Researcher: The target is an archaeal NFACT RNA-binding domain-containing protein, with this sequence: MKFREFTTSSGKKVLCGKNAEQNEELVKQFIGKENLIFHTAKPGSPFCVIEKIKHTKKDEKETAIFCASKSQDWRDNRGDVEVNFFRGSEVYKRKDMKTGMFGVKRFRTMIAEKKDIEKFISKLIKTS

The starting minibinder has 64 residues: MDEEAFVLKIMIRKTEARLRRARRRVRRARRDGSPDLERLERLERVRRSILRALREALRRAEAQ

Predicted starting complex, target first:
Amino acid sequence: MKFREFTTSSGKKVLCGKNAEQNEELVKQFIGKENLIFHTAKPGSPFCVIEKIKHTKKDEKETAIFCASKSQDWRDNRGDVEVNFFRGSEVYKRKDMKTGMFGVKRFRTMIAEKKDIEKFISKLIKTS
Amino acid sequence: MDEEAFVLKIMIRKTEARLRRARRRVRRARRDGSPDLERLERLERVRRSILRALREALRRAEAQ
Repeated sequence: MKFREFTTSSGKKVLCGKNAEQNEELVKQFIGKENLIFHTAKPGSPFCVIEKIKHTKKDEKETAIFCASKSQDWRDNRGDVEVNFFRGSEVYKRKDMKTGMFGVKRFRTMIAEKKDIEKFISKLIKTS
Repeated sequence: MDEEAFVLKIMIRKTEARLRRARRRVRRARRDGSPDLERLERLERVRRSILRALREALRRAEAQ
């Protein structure tokens, strides 16, 4: 099963689930680890994970923008998207949670601004 | 208990708190004539939209 991949400007690999099953598989690999995981504040988001624990705040911003760009919130509204981010050590999976659903003990947020999401998408079209 | 509804209730509670804070920031910015007013108003609208989406998801989960 192949996840979506994105490489940040500093060379950090980001993995992203394409559906509920991939989200389940991806996040389970990082439960209990200190990797940073992203999901939009609204339902209908991929989970995105920075593969390396050591990263920069720029990596965090770029990953949040990537996550937002693949979200239902972006598809529906084409505006600013609030993105939650948290470490794998803050994630839990209770018995009977649906595939792709997780609880998060503590998270931080940032805004992926519309202009940055649009710029990111435009850059993907042009990159080679 | 429905675990999806449980998670959604937690997220709703957190979003309500964040919306209250956003509303306070807008009120202060209006009173003070802050150049940030428009940005803060957008944040408030975003958080209202999030809350609406979470409440809709909760209604659907509880109807299952």

What is the site like?

Modeller: Target strands supply E82, N84, T109 and I111. Loops add A41, K42, P43, D80 and a stretch from Y92 to F107 that mixes charged and hydrophobic side chains. All structures and binding effects here are computed and would need confirming by experiment.

Researcher: With the starting binder as the template, what does E3I+I10M do?

Modeller: Predicted binding is weaker. Both substitutions lie in helix 1, removing a charge and making a hydrophobic side chain more flexible. Neither design can be placed reliably on the target, so contacts offer no explanation.

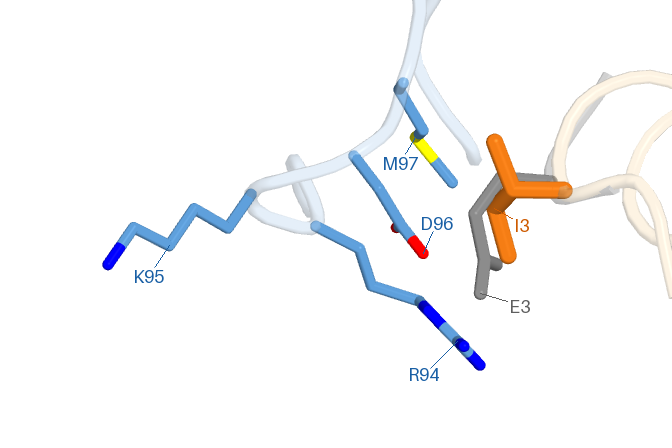
E3I near target R94, D96 and M97, with the old side chain gray, the new one orange and target residues blue. These views use one predicted model apiece and draw its polar contacts as dashes; only those that persist from model to model count as bonds in the text.

Researcher: And R47F, in helix 2?

Modeller: This design is predicted to bind worse. An aromatic ring replaces a positive charge, but with the placement still uncertain, the cause is unclear.

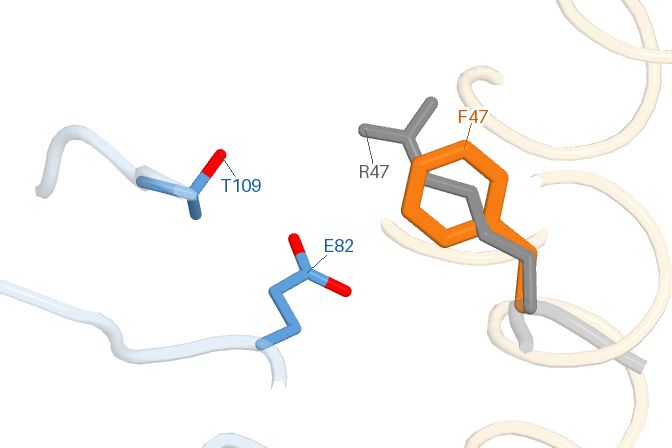
R47F near target E82 and T109.

Researcher: What about A57T?

Modeller: Predicted binding is essentially unchanged. Threonine adds a branch and a hydroxyl late in helix 2 without settling how the binder sits. The template stays.

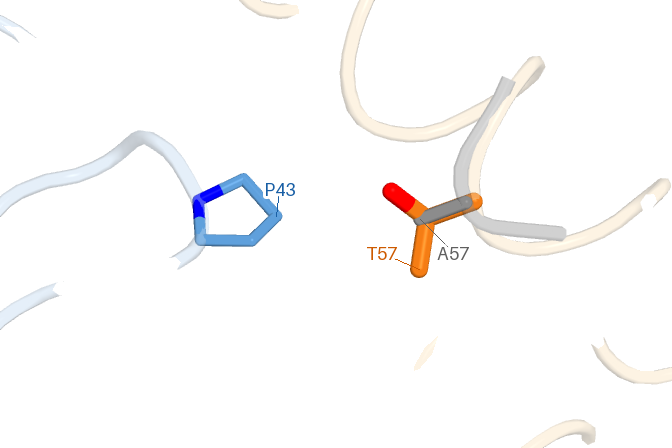
A57T near target P43.

Researcher: How does D2S+L43I fare?

Modeller: The modelled interaction gets stronger, and this becomes the template. The binder now has a defined placement, yet neither its loop residue S2 nor I43 in helix 2 touches the target consistently. The effect may be indirect, and neither substitution can be credited alone.

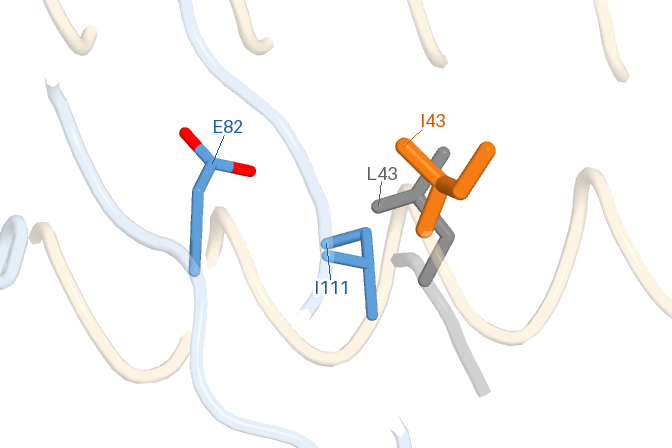
L43I near target E82 and I111.

Researcher: What does I10F do in helix 1?

Modeller: Predicted binding is much stronger, so F10 joins the template. Isoleucine only grazes target Y92, whereas phenylalanine rests against target F107. Binder K14 loses its hydrogen bonds to the backbone of target V104 and K105, and binder R18 loses its hydrogen bond to target T109. Packing between the aromatic rings plausibly outweighs those losses.

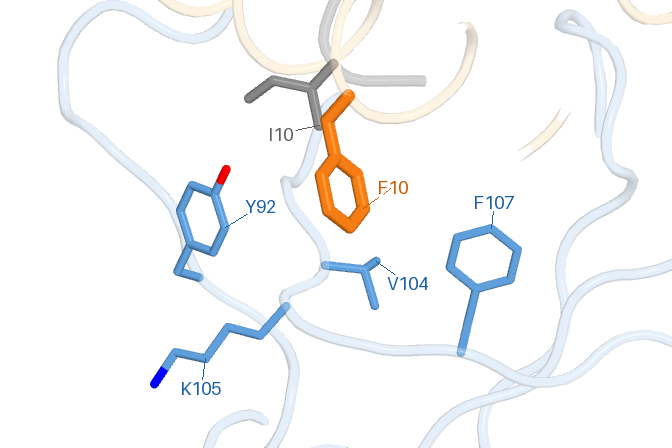
I10F with target Y92, V104, K105 and F107.

Researcher: And E4Y, earlier in that helix?

Modeller: The design is predicted to bind far worse. Glutamate forms a salt bridge with target K98 and lies against target M101. Tyrosine keeps the methionine contact but has no charge to offer the lysine, which probably explains the drop.

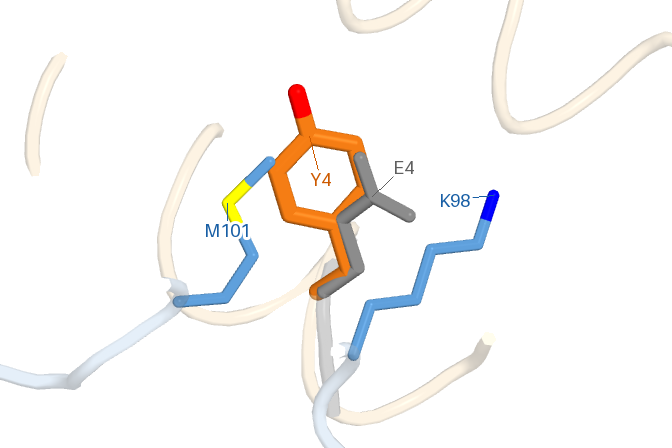
E4Y with target K98 and M101.

Researcher: What about V7F+I50T, one in each helix?

Modeller: Predicted binding stays about level, and the template is kept. Binder V7 brushes target Y92, M97, F102 and G103, while F7 settles against G103 and V104. Binder I50 packs against target A41, K42 and E82, while the smaller, polar T50 keeps A41 and hydrogen-bonds to E82.

Elsewhere, binder R42 gains a salt bridge to target E113, and binder V46 gains packing with target E82 and I111. Binder R47 and L54 lose their packing with target E82 and P43, respectively. The gains and losses may cancel.

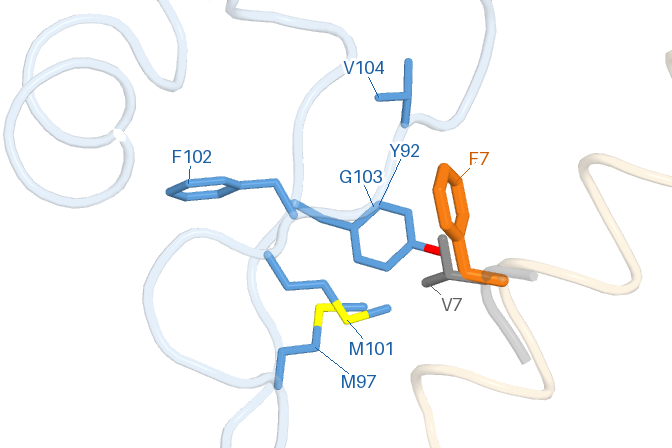
V7F with target Y92, M97, F102, G103 and V104.

Researcher: How does V46R do in helix 2?

Modeller: The modelled interaction gets much weaker. Valine skims target D80, E82 and I111, and arginine makes fuller contact with D80 and I111. However, binder R42 loses its salt bridge to target D80, and binder R18 and R47 stop packing against target T109 and E82, respectively. A long, positive side chain may disturb neighbouring arginines, even beside an acidic patch.

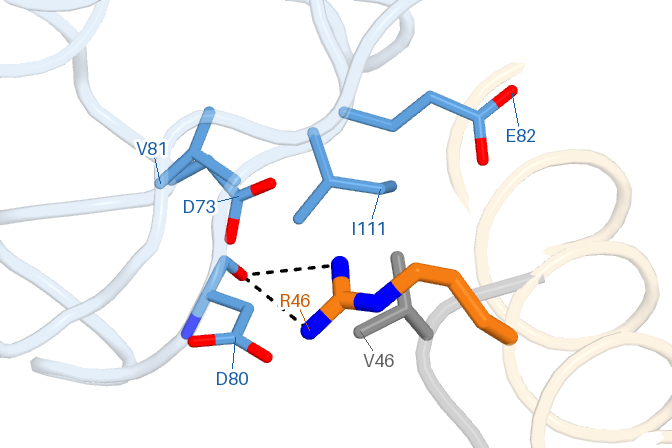
V46R with target D80, E82 and I111.

Researcher: And A53W, further along?

Modeller: Predicted binding is far weaker. Alanine's methyl group sits against target K42, and with tryptophan the binder has no dependable placement. There is probably too little room for the large ring.

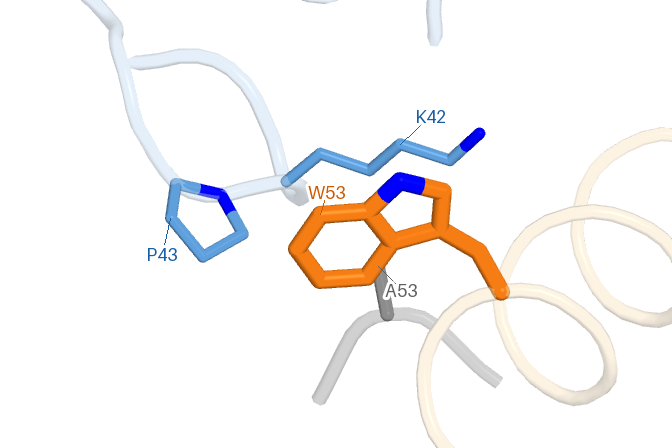
A53W with target K42 and P43.

Researcher: What comes of M11F+V46K?

Modeller: It is predicted to bind much worse. In the template, binder M11 in helix 1 leans on target F107, while binder V46 lightly meets the acidic patch. After substitution, the complex becomes uncertain. The rigid ring, the added charge or both could be responsible.

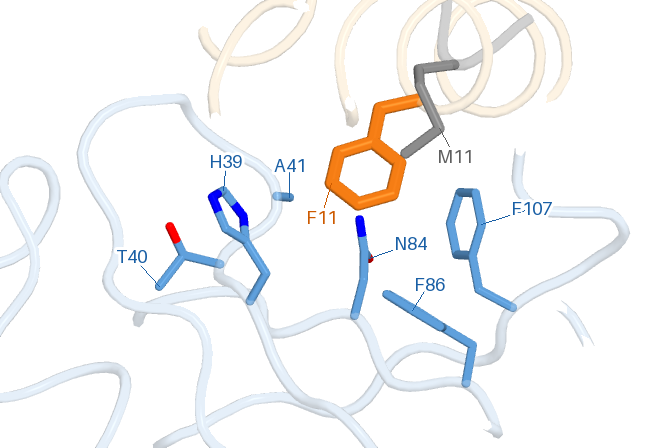
M11F with target A41, N84, F86 and F107.

Researcher: And E4L+A53I?

Modeller: Predicted binding is again far weaker, with no reliable arrangement. Leucine cannot form the salt bridge to target K98, and isoleucine adds bulk where alanine meets target K42. Both explanations fit the earlier single substitutions, but their shares cannot be separated.

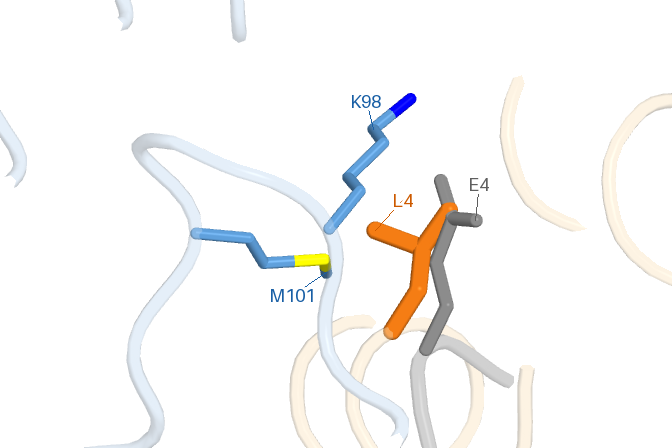
E4L laid onto the template's pose, with target K98 and M101.

Researcher: What does reversing a charge with E3K do?

Modeller: The modelled interaction is about as strong as before, so the template stays. Both side chains lie along target R94, D96 and M97. Lysine adds a salt bridge to D96, while binder R47 loses its packing with target E82, possibly offsetting any benefit.

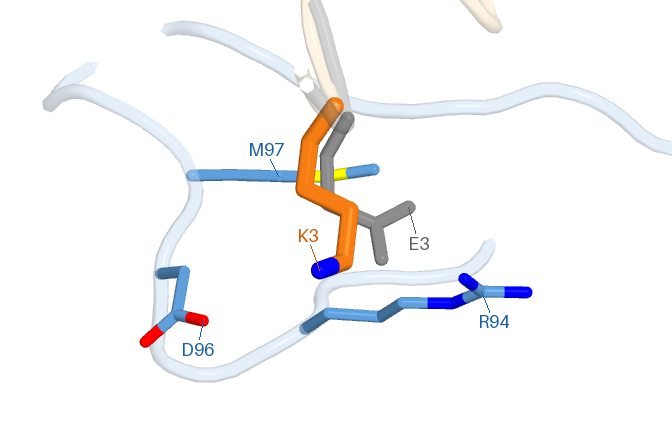
E3K with target R94, D96 and M97.

Researcher: How about E4F?

Modeller: Predicted binding is much weaker. Like tyrosine, phenylalanine keeps contact with target M101 and gives up the salt bridge to target K98. Packing alone apparently cannot replace that charge pair.

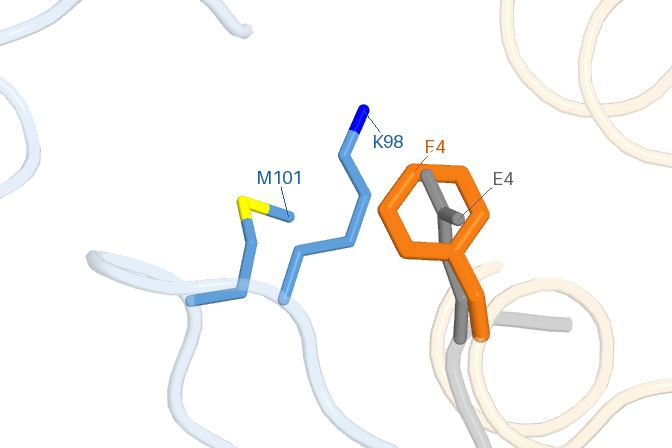
E4F with target K98 and M101.

Researcher: And E3D?

Modeller: This design is predicted to bind better and becomes the template. The shorter aspartate still lies against target R94, D96 and M97, but its negative charge now sits close to that of D96. That would normally be unfavorable, so these contacts do not explain the gain.

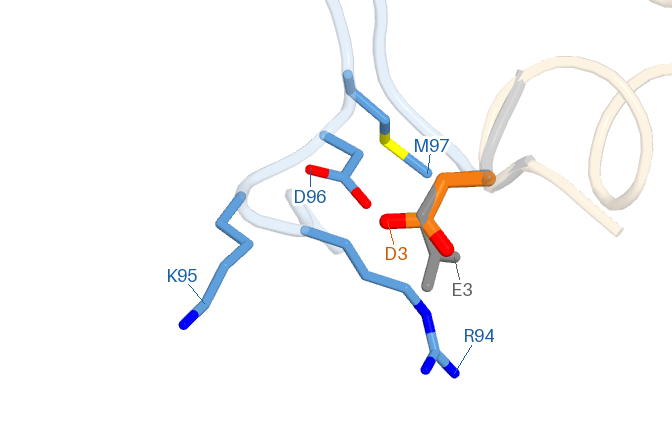
E3D with target R94, K95, D96 and M97.

Researcher: What does A17G do in helix 1?

Modeller: Predicted binding hardly moves, and alanine is retained. Neither residue makes lasting contact with the target. Glycine tends to loosen helices, but no clear cost appears here.

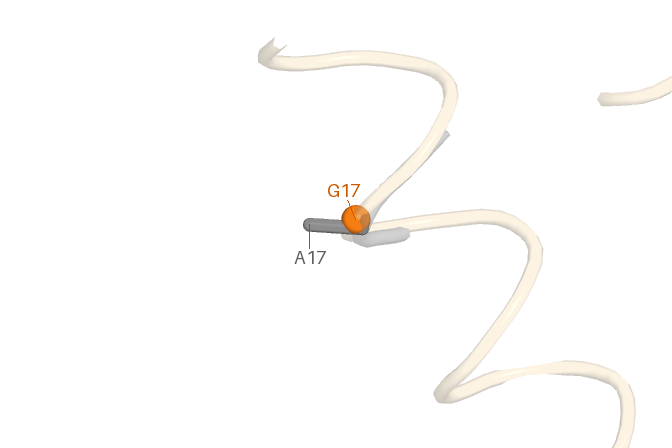
A17G, with no target residue close enough to draw.

Researcher: How does V7F+I50T fare on the template carrying D3?

Modeller: Here the modelled interaction gets weaker. Binder V7 now rests on target M101 and G103, and F7 exchanges M101 for V104. Binder T50 again keeps target A41 and trades packing with K42 and E82 for a hydrogen bond to E82, while binder V46 gains packing with target E82 and I111. Valine at position 7 is better seated in this template, so replacing it may cost more, though the pair does not isolate that effect.

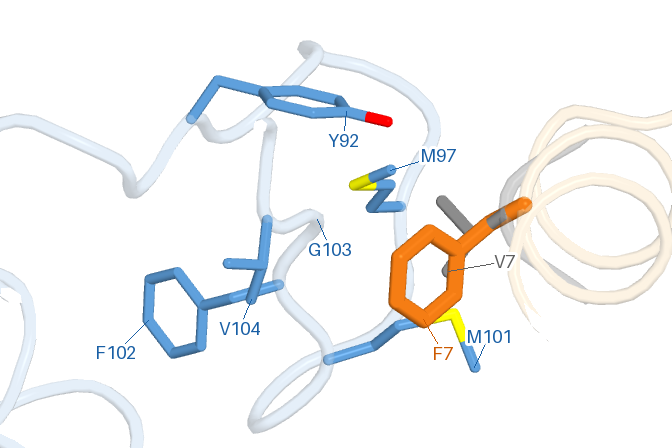
V7F with target M101, G103 and V104.

Researcher: And A53W on this template?

Modeller: It is predicted to bind far worse here too. Replacing the alanine against target K42 again leaves the placement unresolved, consistent with a tight space.

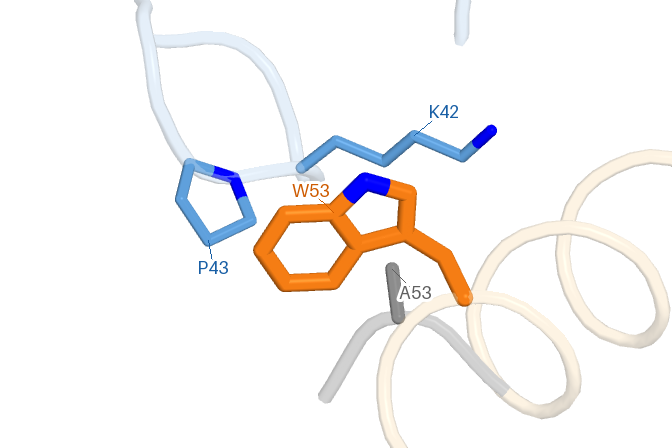
A53W beside target K42 and P43.

Researcher: Which design is best overall?

Modeller: The one carrying D2S+E3D+I10F+L43I. Its predicted binding is far stronger than the starting design's, and its interface is modelled with confidence. Its sequence is: MSDEAFVLKFMIRKTEARLRRARRRVRRARRDGSPDLERLERIERVRRSILRALREALRRAEAQ

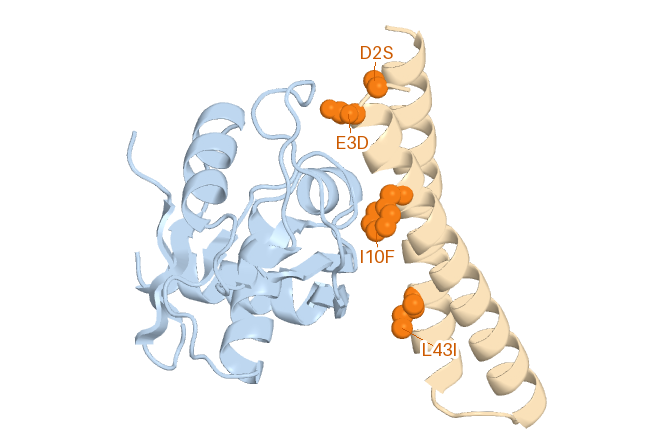
The whole final complex, with the target pale blue, the binder pale orange and the side chains that differ from the start as orange spheres.

Researcher: What does this target want from a binder?

Modeller: The predictions favor hydrophobic packing flanked by charge pairs. In helix 1, that means aromatic F10 against target F107, joined by binder M11, K14 and R18, with R18 also reaching target T109. They favor glutamate at binder position 4 for target K98, and aspartate at position 3 beside target R94, D96 and M97. Compact binder V7 fits against target M101 and G103.

In helix 2, the favored design pairs binder R42 and R47 with target D80 and E82, respectively. Binder S49 hydrogen-bonds to target K42, hydrophobic binder I50 covers target A41, K42 and E82, and binder A53 stays small.

The predictions argue against trading the charge at binder position 4 for a ring, adding bulk at 53, or placing arginine, and possibly lysine, at 46. They favor preserving the existing salt bridges over extra packing that displaces them.